The target is a MarR family transcriptional regulator from Brevibacillus, possibly a single domain of the full protein. The site is mostly helical, comprising the N-terminal helix, a helical region near the C-terminus and a polar patch around a loop. The binder is a 65-residue minibinder that meets this site with two helices.

Target sequence: MGYYIGNMYRKMVQHISVQLRPFDITTEQFAALFQLYKSDGINQKELAKRTSKDQPTTTRILDALSRKGLIEKKMCQSDRRAFLISITTKGRKVMEEAIPVENKALEQVFEGLDSEQIEWLKQIMLHCSANIQRHTQE

Starting binder sequence: SSDDDEEMIEILGGLRLMLEYLFRRMERNPERFSPEEQRQLRELYEFLQEERRRVERRRRRRRRQ

Backbone model:
């Protein structure tokens, strides 16, 4: 089971990455930009949490986005030792175009599933969730 | 082993993307997802995200040693 899920993940990421290429951003960069697009002016620790990345990885992603002019760091007025990360006007324009493309890329991965197959996917995920919760509490 | 950690990161990533697809279906067809099912799927998502962070930290510690 794990081999098939891991293999599928790699193929999905590759597919999405190809679709994002015209915007000159990676899937990791898209994820960070998406969080900033939804919630402007958050600190790096919060961004790392929302994107499930560690701090060094988050720093690398933000440096790349900053070099592309898609984000900026702003000093927090209430804490001069803290920086808030904000999406730029250029970054917002990129995301307005990239979000529909990323959405379509993910939809293409699951294209052709009917409502019964989607229900099976939901029930499998719920079943696994219940088993994890039961065994973790033990 | 580090091979197990890298495989686990990919598995967790695959499960996360499946859940993200289900969340988009939930937005379009909320009648197919009970409030309890929605809550359980979101809790699973948060669990997978936390597990990914834990595995990543463990992998980094092994590379330093």
């Amino acid at each position: 089971m794990g081999y098939y899920i891991g293999n599928m993940y790699r193929k999905m990421v590759q597919h999405i990455s190809v679709q994002l290429r015209p915007f000159d951003i990676t899937t990791e960069q898209f994820a960070a930009l998406f969080q900033l697009y939804k919630s402007d002016g958050i600190n790096q620790k919060e961004l790392a949490k929302r994107t499930s990345k560690d701090q060094p990885t988050t720093t690398r992603i933000l440096d790349a986005l900053s070099r592309k002019g898609l984000i900026e760091k702003k000093m927090c007025q209430s804490d001069r030792r803290a920086f808030l990360i904000s999406i730029t006007t250029k970054g917002r324009k990129v995301m307005e175009e990239a979000i529909p493309v990323e959405n379509k890329a993910l939809e293409q991965v699951f294209e052709g599933l009917d409502s019964e197959q989607i229900e099976w996917l939901k029930q499998i995920m719920l079943h696994c969730s219940a088993n994890i919760q039961r065994h973790t509490q033990e | 082993s580090s091979d197990d950690d890298e495989e686990m990161i990919e598995i967790l990533g695959g499960l996360r993307l499946m859940l993200e697809y289900l969340f988009r279906r939930m937005e379009r067809n909320p009648e197919r997802f009970s409030p309890e099912e929605q809550r359980q799927l979101r809790e699973l998502y948060e669990f997978l995200q936390e597990e990914r962070r834990r595995v990543e930290r463990r992998r980094r510690r092994r590379r330093r040693q």

All structures and changes in binding come from computational assessment of predicted interfaces, and none is measured. Each design is made from, and compared with, the best design so far, called the reference. Swaps always refer to the binder.

Design 1 makes the swap E10D in helix 1, where the glutamate lies against target Y9 and R10 and forms a salt bridge with the latter. Applied to this binder, E10D yields predicted binding equivalent to the reference. The aspartate keeps these contacts and adds target G6, so the shorter acid appears to do the same job.

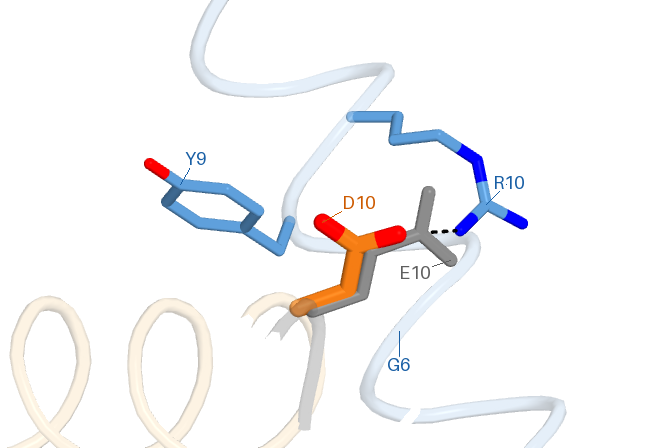
E10D beside target G6, Y9 and R10, with the old side chain in gray, the new one in orange and target residues in blue. These views use one predicted model apiece and draw its polar contacts as dashes; the text goes by what most predictions agree on, which may be fewer bonds.

Design 2 introduces R53I in helix 2. The arginine donates a hydrogen bond to the backbone of target K49 and rests on target S52. Carrying R53I, the binder forms a modelled interaction that matches that of the reference. Isoleucine retains only the S52 contact, suggesting that the hydrogen bond contributes little.

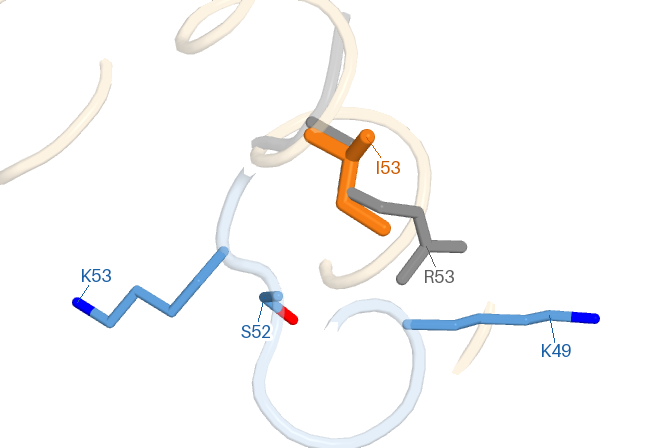
R53I with target K49, S52 and K53.

Design 3 tests R64A, near the end of helix 2, where the arginine has no persistent contact with the target. The variant is predicted to bind about as strongly. Alanine makes no lasting contact either, as expected for a position outside the interface.

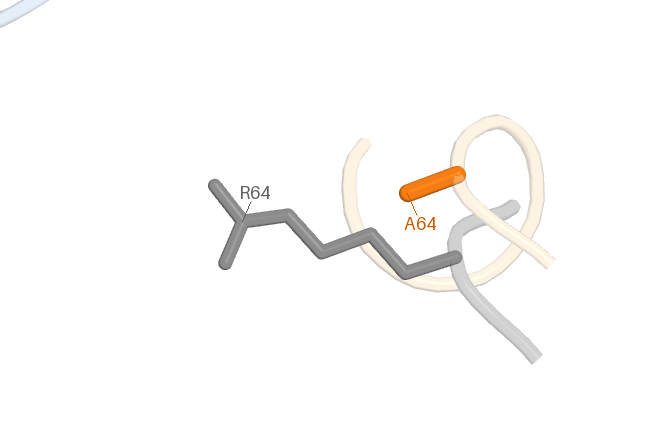
R64A, with no target residue near enough to be drawn.

Design 4 carries R25F, replacing a helix 1 arginine that leans on target I118. This swap is predicted to be detrimental to binding. The variant cannot be placed reliably on the target, so there are no new contacts to explain the loss.

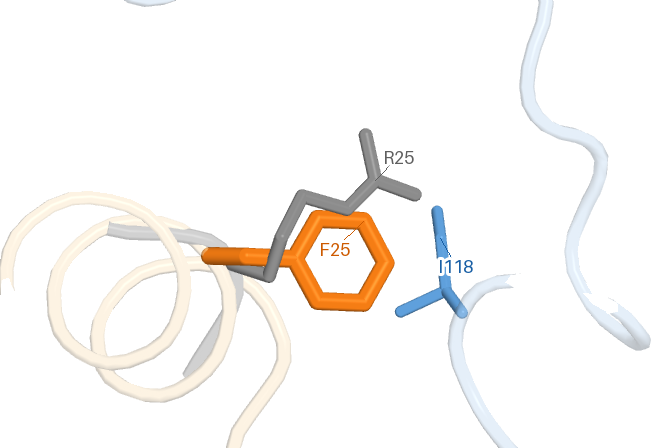
R25F near target I118, with the variant superimposed on the pose of the reference.

Design 5 makes the swap I11L, at a residue that sits against G2 and I5 of the target's N-terminal helix. Swapping in leucine is expected to leave an equally good binder. It touches the same residues, although binder Q49 loses its packing against target S52 elsewhere. The exact branching of this side chain seems unimportant.

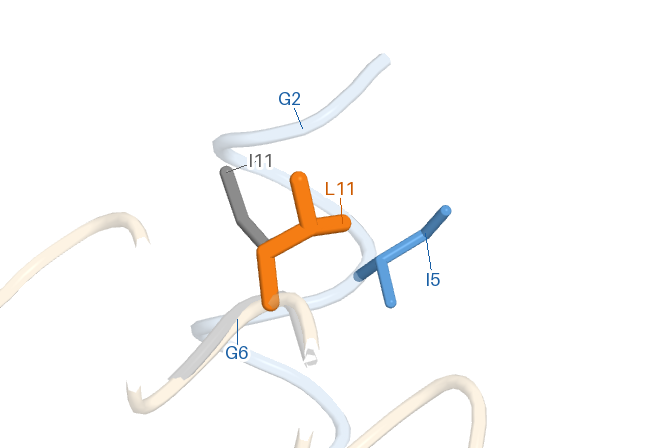
I11L with target G2, I5 and G6.

Design 6 introduces L17M in helix 1, where the leucine contacts target Y9 and M12. Applied to this binder, L17M yields a tighter binder in the prediction and becomes the reference. Methionine has the same partners, so the contacts alone do not explain the gain. Its longer, more flexible chain may fit more closely against the aromatic ring and the target methionine.

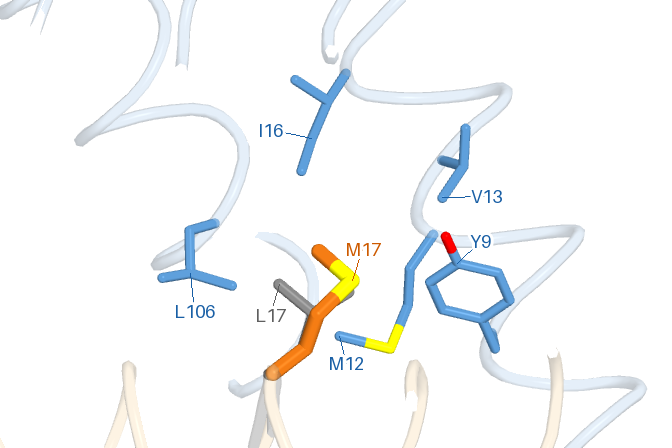
L17M among target Y9, M12, V13, I16 and L106.

Design 7 tests L44F in helix 2, where the leucine rests on target M125 and S129. Carrying L44F, the binder forms a stronger computed interaction, and this swap is also retained. Phenylalanine keeps both contacts and extends to target C128 and I132. Elsewhere, binder L22 reaches target M125 and binder R52 gains a hydrogen bond to the backbone of target S52. The larger ring probably covers a mostly nonpolar stretch of helix that leucine leaves partly exposed.

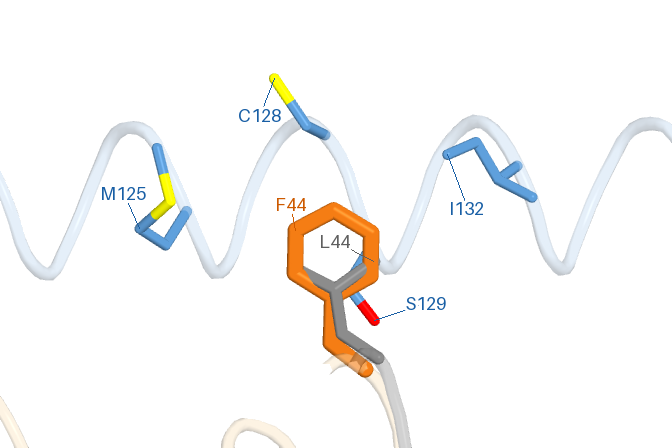
L44F against target M125, C128, S129 and I132.

Design 8 carries E56Q. This helix 2 glutamate touches target D54, bringing like charges close together. The variant is predicted to bind as strongly as the reference, which is unchanged. Glutamine forms a hydrogen bond to the D54 backbone, while binder R52 gains one to target Y9 and binder R53 meets target K53. Removing the apparent repulsion is not enough here, perhaps because solvent already screens it.

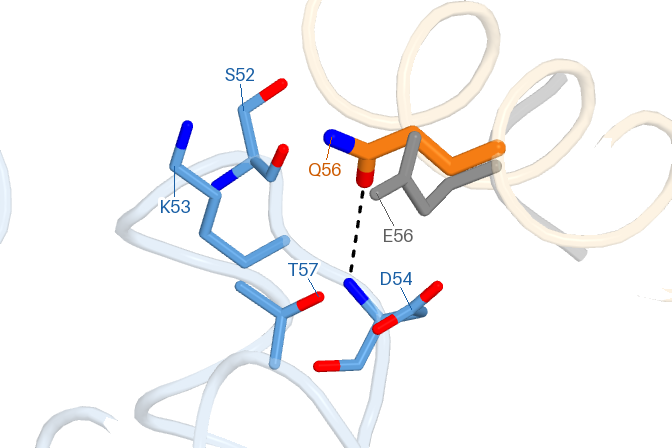
E56Q with target S52, K53, D54 and T57.

Design 9 makes the swap G13I in helix 1, where the glycine only grazes target Y9. It is predicted to be highly detrimental to binding, and no dependable bound structure emerges. Glycine may allow the helix to approach Y9 closely, leaving no room for a bulky, β-branched side chain.

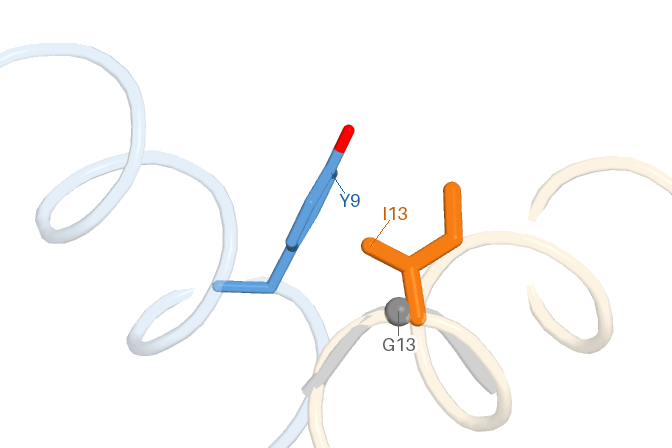
G13I next to target Y9.

Design 10 introduces R53K. In the current reference, the arginine contacts target K49 and S52 and hydrogen bonds to the K49 backbone. Swapping in lysine is expected to leave binding much the same. Only the S52 contact remains, and neighboring binder R52 also loses its hold on target S52. As with R53I, the backbone hydrogen bond appears dispensable.

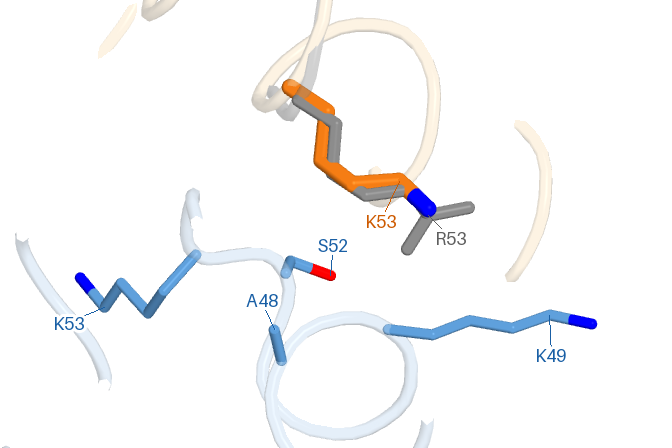
R53K with target A48, K49, S52 and K53.

Design 11 tests E10Q, at the glutamate that touches target Y9 and pairs with target R10. The swap yields a binder modelled as equivalent to the reference. Glutamine contacts target G6, Y9 and R10 without a salt bridge, and binder R52 loses its hydrogen bond to target S52. The charge at position 10 therefore seems to add little.

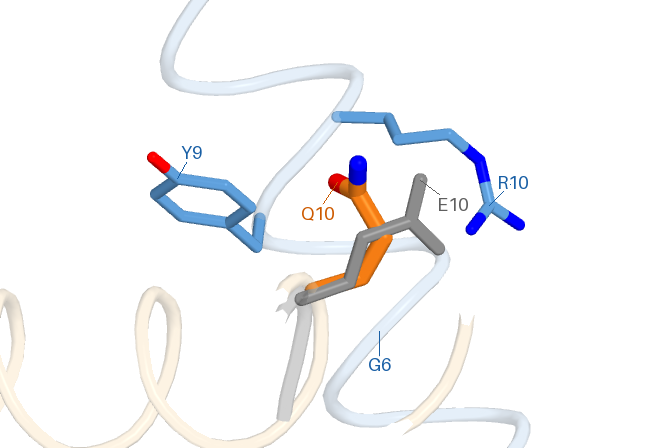
E10Q with target G6, Y9 and R10.

Design 12 carries R52S in helix 2. The arginine lies on target S52 and hydrogen bonds to its backbone, while sitting near the positive charge of target K53. With R52S, the predicted interaction is stronger, and the design becomes the reference. The serine itself makes only marginal contact with target S52. Around it, binder R16 meets target S52, binder R53 meets target K53 and binder E56 hydrogen bonds to target T57, while binder Q49 loses its hydrogen bond to target S52. Removing a bulky cation may relieve repulsion and let the neighbors settle against the loop.

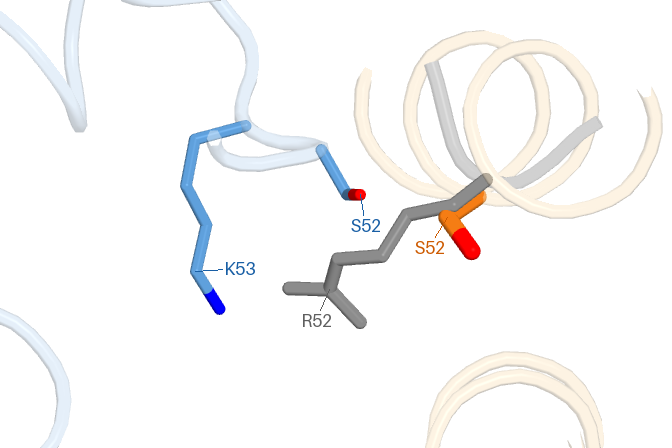
R52S facing target S52 and K53.

Design 13 makes the swap R25Y, at the arginine that contacts target I118. The variant is predicted to bind as strongly as the reference. Tyrosine maintains that contact, binder Y21 also reaches I118 and binder M18 meets target M125, while binder E37 no longer packs against target K122. An aromatic ring can thus be accommodated. The contrast with R25F could reflect the hydroxyl group or the intervening swaps, and the contacts do not settle which.

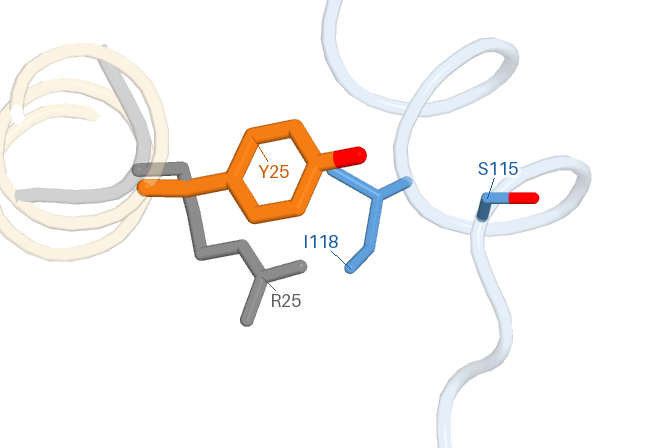
R25Y with target S115 and I118.

Design 14 combines I11T, Y21F and E56Q. In the reference, I11 touches target G2, Y21 rests on target F110, and E56 lies against the like-charged target D54 while hydrogen bonding to target T57. Together, the swaps are predicted to be beneficial, and all three are carried forward. T11 contacts target G2 and I5 and hydrogen bonds to the G2 backbone. F21 spans target F110, I118 and L121. Q56 lies along target K53 and D54 and hydrogen bonds to the backbone at target S52 and D54. Binder M18 and R25 lose contact with target L121 and I118, respectively.

A ring without a hydroxyl plausibly suits the hydrophobic patch, and the polar side chains suit exposed backbone. No single swap can be credited, however, and E56Q alone is predicted to be neutral in an earlier background.

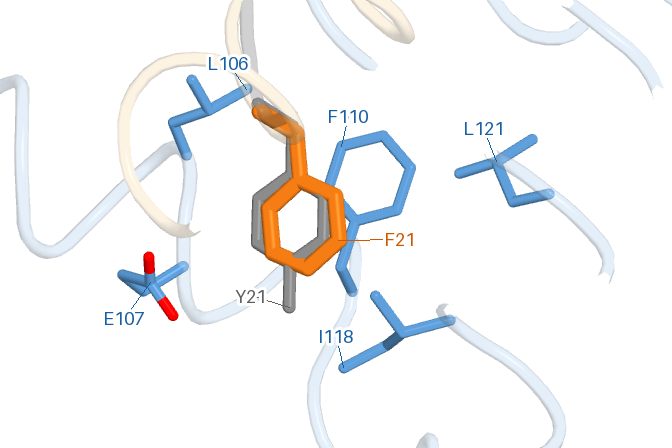
Y21F with target L106, E107, F110, I118 and L121.

Design 15 combines E10W, R16I and F47V. Binder E10 contacts target G6, Y9 and R10, binder R16 contacts target S52, and binder F47 contacts target I132. Swapping in all three is expected to leave a much weaker binder. W10 keeps the same partners, but I16 and V47 scarcely reach theirs, while binder Q49 regains a hydrogen bond to target S52. Lost packing, crowding by tryptophan and the lower helix propensity of β-branched residues could all contribute, and their effects cannot be separated.

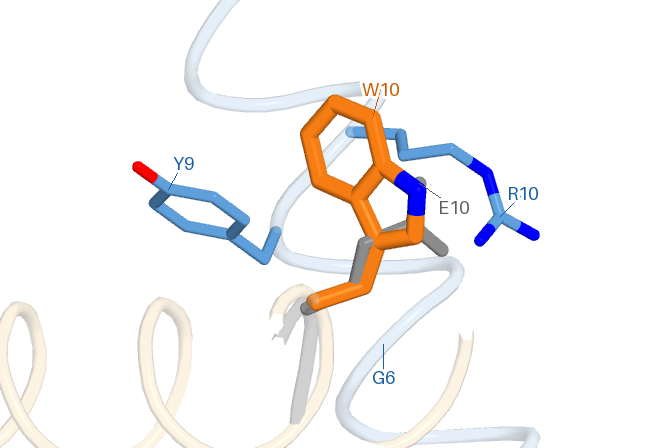
E10W with target G6, Y9 and R10.

Design 16 introduces R28K in helix 1, where the arginine forms a salt bridge with target E107. The swap yields predicted binding equivalent to the reference. Lysine preserves the bridge, and binder R25 regains contact with target I118. Either cation appears to serve.

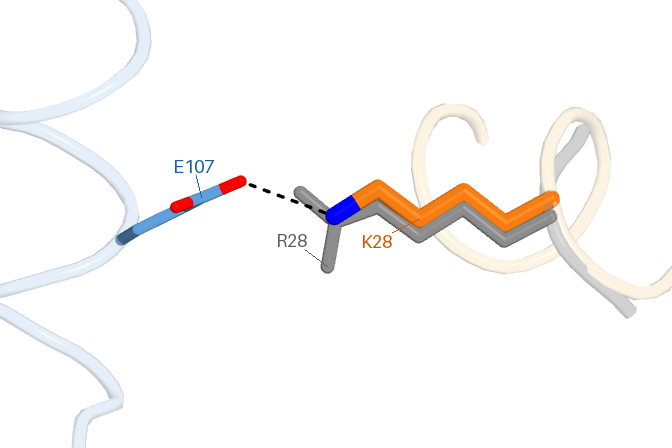
R28K with target E107.

Design 17 tests E10D in the current reference, where the glutamate touches target G6, Y9 and R10 without a salt bridge. Carrying E10D, the binder forms a computed interaction that matches that of the reference. The aspartate keeps these contacts, and both it and binder E7 form salt bridges with target R10. Charge pairing here again seems to offer little.

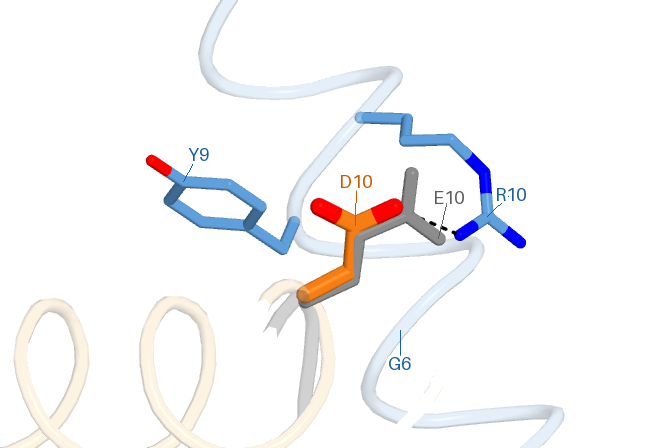
E10D in the later reference, with target G6, Y9 and R10.

The best design overall is design 14, which carries I11T, L17M, Y21F, L44F, R52S and E56Q. It is predicted to bind far better than the starting binder, and its interface is modelled with confidence.

Final binder sequence: SSDDDEEMIETLGGLRMMLEFLFRRMERNPERFSPEEQRQLREFYEFLQEESRRVQRRRRRRRRQ

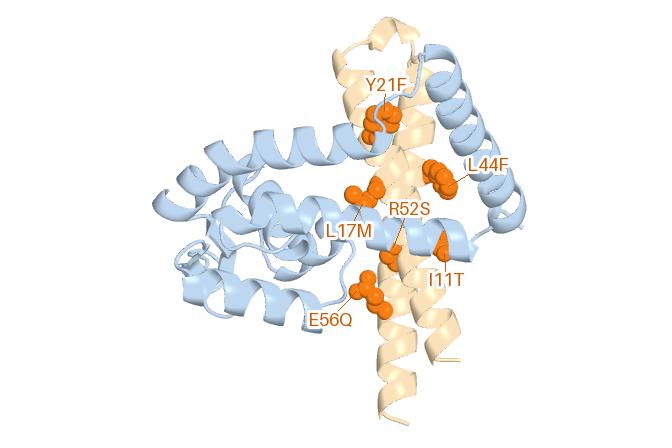
The final complex, with the target in pale blue, the binder in pale orange and side chains that differ from the start as orange spheres.

Against this target, the predictions favor well-fitted hydrophobic side chains on both binder helices. Methionine is preferred to leucine at position 17, against target Y9 and M12, as is phenylalanine at position 44, along the target helix from M125 to I132. Binder F21 covers target F110, I118 and L121, although its benefit is seen only together with T11 and Q56. Binder L15, M18, L19, L22, L41 and F47 complete the nonpolar face, but none is varied alone.

At the polar edge, the predictions favor a small, neutral serine over arginine at position 52, near target K53. They tolerate glutamate, aspartate or glutamine at position 10, either cation at position 28, isoleucine or lysine at position 53 and alanine at position 64, so an added salt bridge or hydrogen bond is no guarantee of improvement. They argue against replacing binder G13 with a bulky residue such as isoleucine, against phenylalanine at position 25 (although tyrosine is tolerated), and against combining E10W, R16I and F47V.